# Fitting an antibody to a charged, loop-rich surface

How can an antibody grip a surface where acidic and basic side chains mingle with small nonpolar patches? Charged groups need partners to repay the cost of shedding water, while nonpolar groups need a close fit. The target posing this problem is a utrophin-like protein from Ecdysozoa, possibly a single domain of it.

Target sequence: QQVDGPSATTLKYQRQKDERVDVQKKTFAKWINSQLEKVTEAPISDLFTDLQDGQKLLVLLEMLCGEKVKPERGKMRVHYLNNVNKALQILEKNNVKLVNISNNDIVDGSPKLTLGLVWSIILHWQVKDVMKDMVSVDNDNNY

Starting antibody Fv: VH: EVQLQQSGTVLARPGTSVKMSCKASGYTFTKYAIHWVKQRPGQGLEWIGSIYPGDGKTNYKQKFKGKAKLTAVTSASTAYMEVNSLTNEDSAVYYCTRLDSYSGFDYWGQGTLVTVSA VL: DIQMTQTTSSLSASLGDRVTIGCRASQDVRMRLNWYQQKPDGAVRLLIYYEDDLHSGVPSRFSGSGSGTHFSLTISNLEQEDIGTYFCHQSLTRPQTFGSGTKLEIK

All structures and outcomes here come from computation, and no affinity has been measured. Residues are numbered sequentially along each chain. Those marked heavy or light belong to the antibody, and each round mutates the best design so far, called the template.

## 1. Light D28G/L92I

Light Asp28 in CDR-L1 forms a salt bridge with target Lys68. Light Leu92 in CDR-L3 rests on target Val39 and hydrogen-bonds through its backbone to Thr40. How would D28G/L92I change engagement with the target?

Predicted engagement weakens sharply, and the template stays. No reliable bound arrangement emerges. Glycine removes a charge partner and branched isoleucine may distort the loop, but their effects cannot be separated.

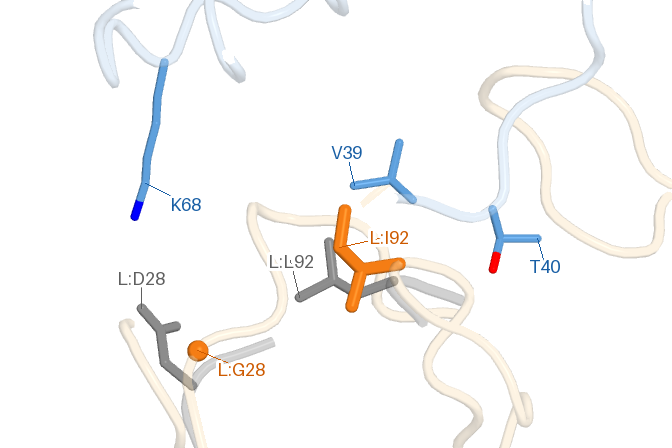
Light D28G/L92I beside target Val39, Thr40 and Lys68, with old side chains gray, new ones orange and target residues blue. In every panel, a dashed line is a polar contact in that particular model; a bond that most other predictions lack is treated as absent in the text.

## 2. Light Y49I

Light Tyr49, a framework residue, only grazes target Arg73. Is my colleague right that Y49I binds more poorly than the template?

No, it is predicted to bind more strongly and becomes the template. Light Ile49 packs against Arg73, perhaps fitting its aliphatic stem better than the ring does. Heavy Ser101 also switches its hydrogen bond from target Glu41 to Gln55, and heavy Tyr102 leaves target Val59.

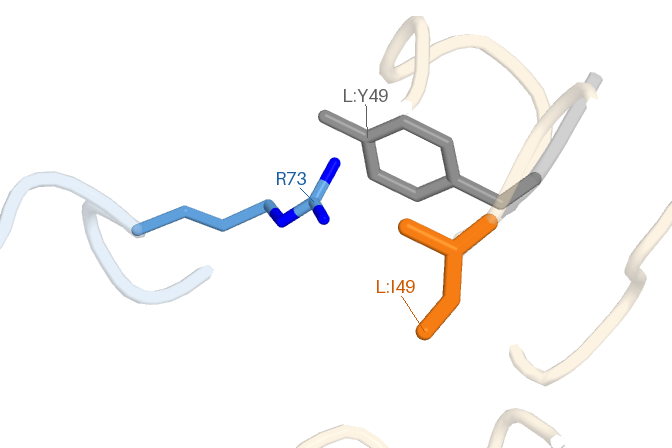
Light Y49I beside target Arg73.

## 3. Light R94Y

Light Arg94 in CDR-L3 hydrogen-bonds to the backbone of target Glu37 and Val39 and lies against Thr40. What affinity change is expected for R94Y?

None to speak of is predicted, so the template stays. Tyrosine keeps the Thr40 packing without the hydrogen bonds, suggesting that they add little net benefit.

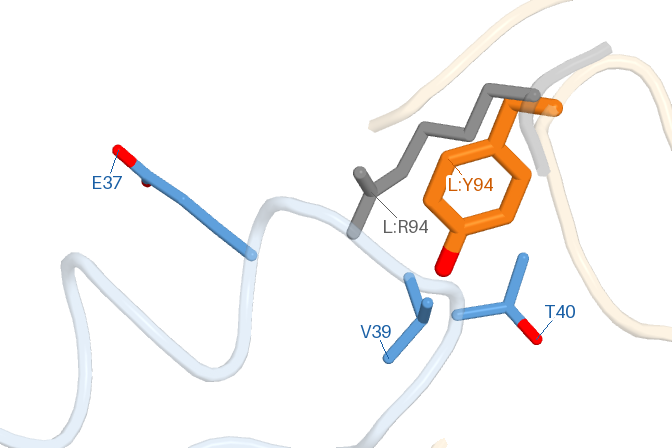
Light R94Y beside target Glu37, Val39 and Thr40.

## 4. Light T93I

Light Thr93 in CDR-L3 just brushes target Thr40. How would T93I alter engagement?

Modelled engagement is essentially unchanged, and the mutation is set aside. Isoleucine only skims target Lys38 and Thr40, probably burying too little surface to matter.

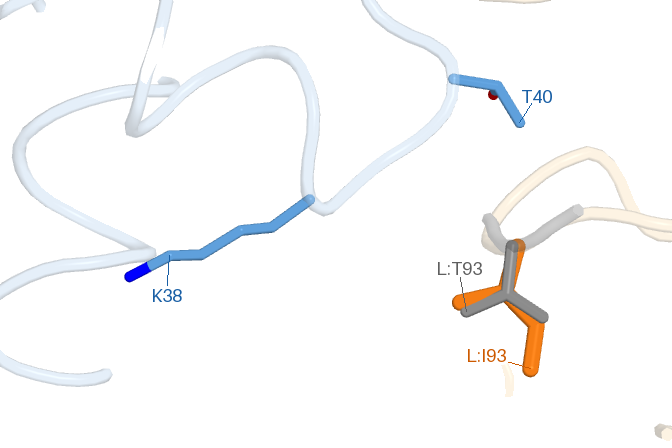
Light T93I beside target Lys38 and Thr40.

## 5. Light R32L

Light Arg32 in CDR-L1 forms a salt bridge with Glu62 on a target helix. My colleague suspects that R32L binds more poorly. Do you agree?

Yes, predicted binding is far weaker, and the template stays. The complex can no longer be modelled with confidence. Leucine has neither arginine's reach nor its charge, so the likely cause is the lost pairing with Glu62.

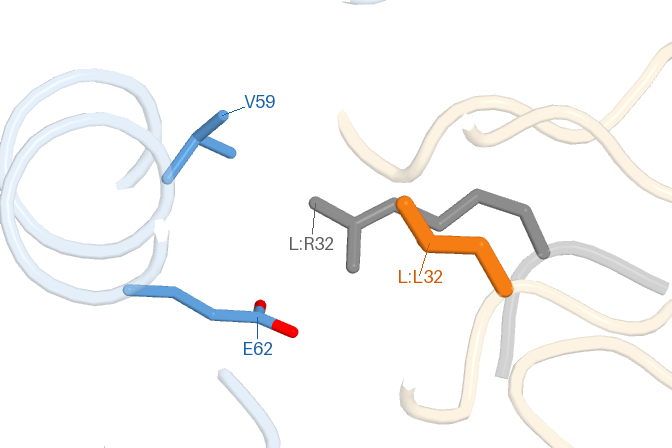
Light R32L beside target Val59 and Glu62.

## 6. Heavy Y102F

Heavy Tyr102 in CDR-H3 lies against target Gln55, Pro71 and Arg73 and hydrogen-bonds to the backbone of Glu72 and Arg73. What should Y102F do to affinity?

Computed affinity hardly moves, and the template stands. Phenylalanine preserves the packing but loses the hydrogen bonds. The hydroxyl seems dispensable, perhaps because water serves those backbone groups equally well.

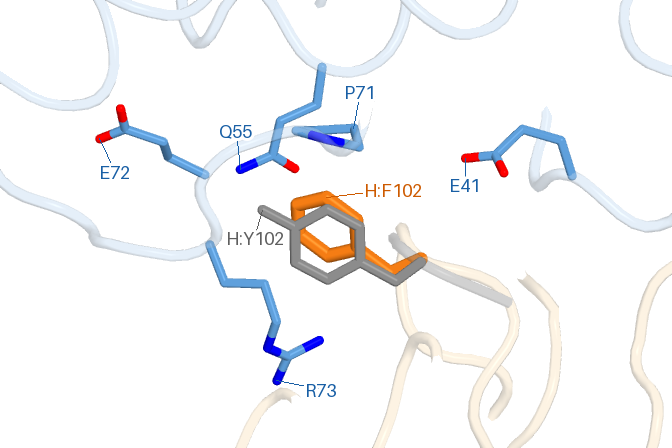
Heavy Y102F beside target Glu41, Gln55, Pro71, Glu72 and Arg73.

## 7. Light Y50F

Light Tyr50 in CDR-L2 sits against target Lys70 and Pro71. How would Y50F affect engagement?

Predicted engagement stays level, and the mutation is not kept. Phenylalanine covers the same residues, so the ring apparently supplies the useful contact.

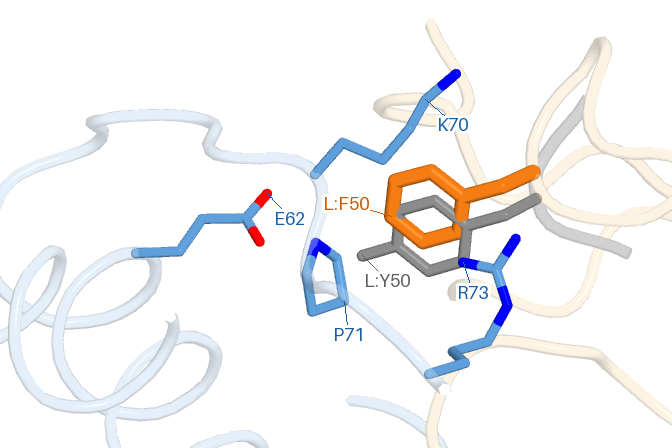
Light Y50F beside target Glu62, Lys70, Pro71 and Arg73.

## 8. Heavy A33F with light R94Y

Heavy Ala33 in CDR-H1 makes no lasting target contact. Light Arg94 still meets target Thr40 and the backbone of Glu37 and Val39. Does A33F/R94Y bind more poorly, as my colleague thinks?

No, modelled binding is stronger, and both mutations enter the template. Heavy Phe33 reaches target Ala42 and Pro43, light Tyr94 packs on Thr40, and light Gln96 gains a hydrogen bond to Thr40. Since R94Y alone is neutral on the same template, the new ring over this nonpolar patch is the likelier cause, although the mutations may cooperate.

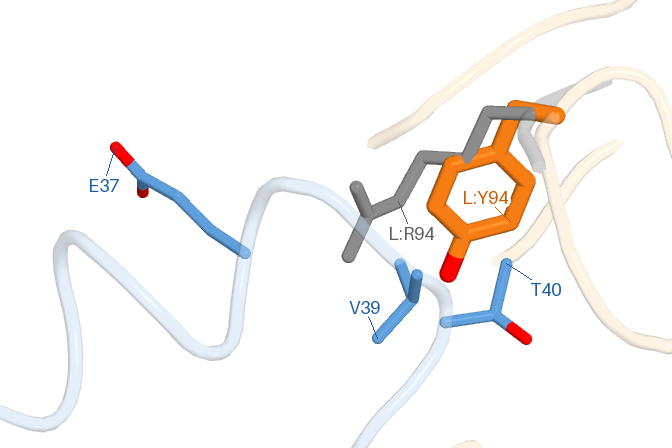
Light R94Y beside target Glu37, Val39 and Thr40.

## 9. Heavy Y102L

Heavy Tyr102 now contacts target Gln55, Val59, Pro71 and Arg73, with a hydrogen bond to the Gln55 backbone. What affinity change is expected for Y102L?

No appreciable change is predicted, and tyrosine stays. Leucine retains only the packing on Gln55 and Pro71. Together with round 6, this suggests that a sizeable nonpolar side chain suffices, aromatic or not.

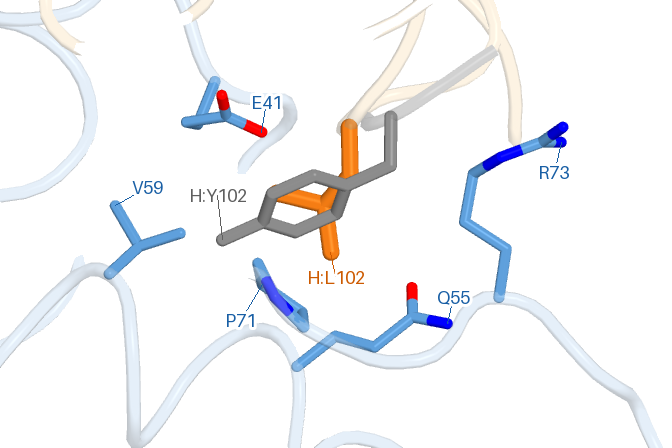
Heavy Y102L beside target Glu41, Gln55, Val59, Pro71 and Arg73.

## 10. Heavy Y52R with light D28N

Heavy Tyr52 in CDR-H2 rests on target Pro43, and light Asp28 pairs with target Lys68. How would Y52R/D28N change engagement?

Computed engagement falls steeply, so the template stays. Arginine still reaches Pro43, but asparagine scarcely meets Lys68. Hydrogen bonds also disappear from heavy Lys31 to target Ser45 and from light Gln96 to target Thr40. The lost salt bridge, a charge placed against proline, or both could be responsible.

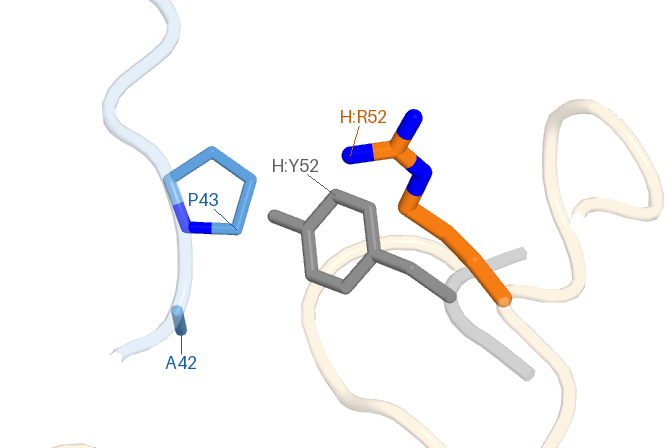
Heavy Y52R beside target Ala42 and Pro43.

## 11. Heavy Y52A

Here only heavy Tyr52, the ring on target Pro43, is mutated. Is my colleague right to expect poorer binding from Y52A?

Yes, predicted binding is weaker, and the template stands. Alanine makes no stable target contact, and heavy Lys31 again loses its bond to target Ser45. Aromatic rings stack well on proline, which may explain why neither replacement at this position appears in a favored design.

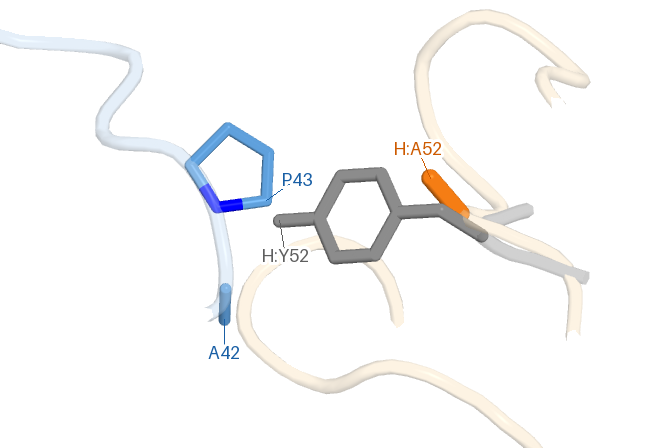
Heavy Y52A beside target Ala42 and Pro43.

## 12. Heavy L99F

Heavy Leu99 in CDR-H3 makes only slight contact with target Thr40. What affinity change is expected for L99F?

An increase is predicted, and the variant becomes the template. Phenylalanine's equally slight contact with Thr40 does not explain it. However, heavy Tyr102 gains packing and a hydrogen bond with target Glu41, and the light Tyr50 backbone bonds to target Lys70. The larger ring may act indirectly by repositioning nearby loops.

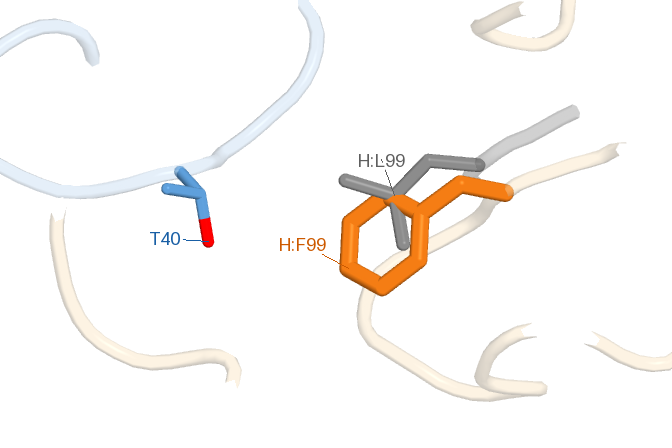
Heavy L99F beside target Thr40.

## 13. Light V29T/I49Y

Light Val29 in CDR-L1 has no persistent target contact, while light Ile49 lies against target Arg73. How would V29T/I49Y change engagement?

Modelled engagement weakens, and the template stays. Neither new residue holds a target contact. Heavy Asp100 gains a salt bridge to Arg73 and heavy Ser101 packs on target Glu41, but heavy Tyr102 loses Glu41 and its bond to the target Gln55 backbone. Losing the isoleucine packing fits round 2, though V29T may contribute.

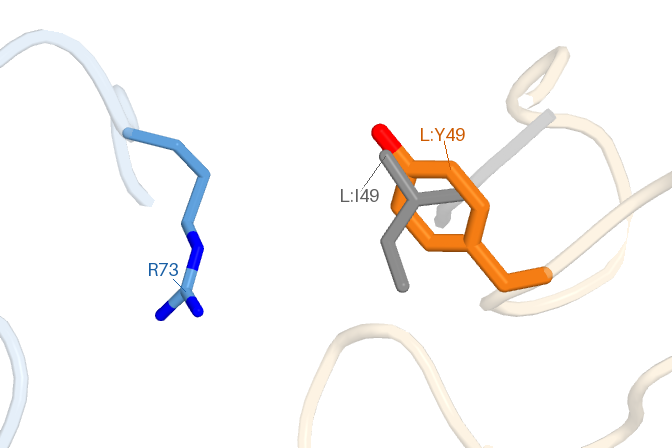
Light I49Y beside target Arg73.

## 14. Light M31G/Q96V

Light Met31 in CDR-L1 spans target Lys68, Val69 and Lys70. Light Gln96 in CDR-L3 packs against and hydrogen-bonds to target Thr40. Does M31G/Q96V bind more poorly, as my colleague believes?

No, predicted binding is comparable, and the template stays. Glycine merely grazes Lys68, and valine Thr40. Heavy Tyr102 also loses target Glu41 and its Gln55 backbone bond. New packing may compensate: heavy Phe99 and Ser101 settle on Thr40, and light Tyr50 on Lys68.

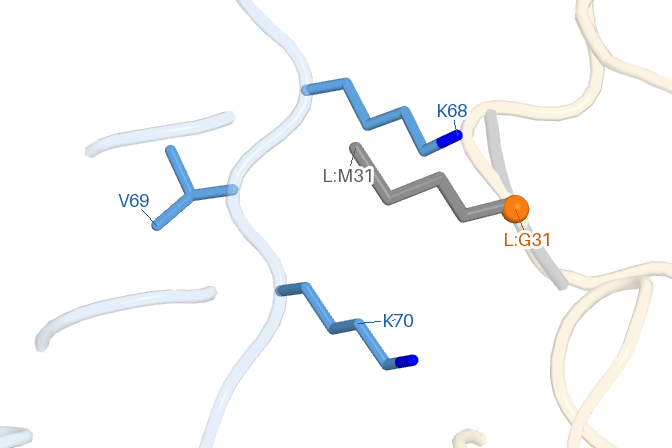
Light M31G beside target Lys68, Val69 and Lys70.

## What this target wants

The best design is the template from round 12, carrying heavy A33F/L99F and light Y49I/R94Y. It is predicted to bind far better than the starting antibody, with a confidently modelled interface.

Final design: VH: EVQLQQSGTVLARPGTSVKMSCKASGYTFTKYFIHWVKQRPGQGLEWIGSIYPGDGKTNYKQKFKGKAKLTAVTSASTAYMEVNSLTNEDSAVYYCTRFDSYSGFDYWGQGTLVTVSA VL: DIQMTQTTSSLSASLGDRVTIGCRASQDVRMRLNWYQQKPDGAVRLLIIYEDDLHSGVPSRFSGSGSGTHFSLTISNLEQEDIGTYFCHQSLTYPQTFGSGTKLEIK

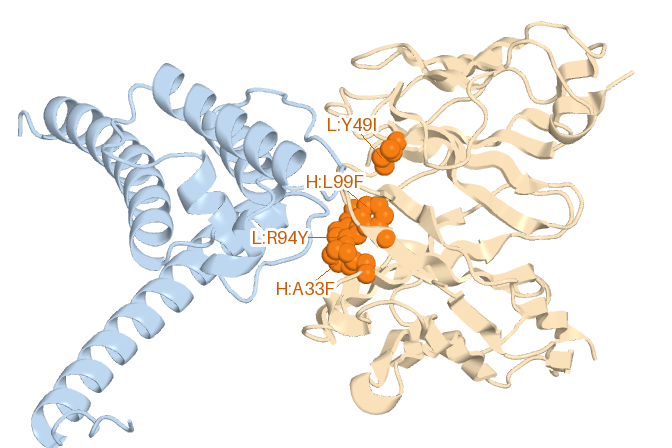
The final complex, with the target pale blue, the antibody pale orange and side chains that differ from the start as orange spheres.

The predictions favor matched charges, most clearly light Arg32 opposite target Glu62. Light Asp28 opposite target Lys68 also looks worth keeping, although it is never mutated alone. Other modelled pairings go untested, including light Asp52 and Asp53 with target Lys70, heavy Lys57 with target Glu37, and light Arg30 with target Glu62.

They also favor well-fitted nonpolar side chains: aromatic rings at heavy 33 and 52 over the target's Ala42–Pro43 patch, isoleucine at light 49 against target Arg73, and phenylalanine at heavy 99, probably as loop support. Heavy 102 accepts tyrosine, phenylalanine or leucine, light 50 needs no hydroxyl, and light 93 and 94 tolerate the replacements tried.

The predictions argue against removing the charges facing target Glu62 and Lys68, stripping the ring from heavy 52, or restoring tyrosine at light 49. They also suggest caution at light 92, whose backbone holds target Thr40.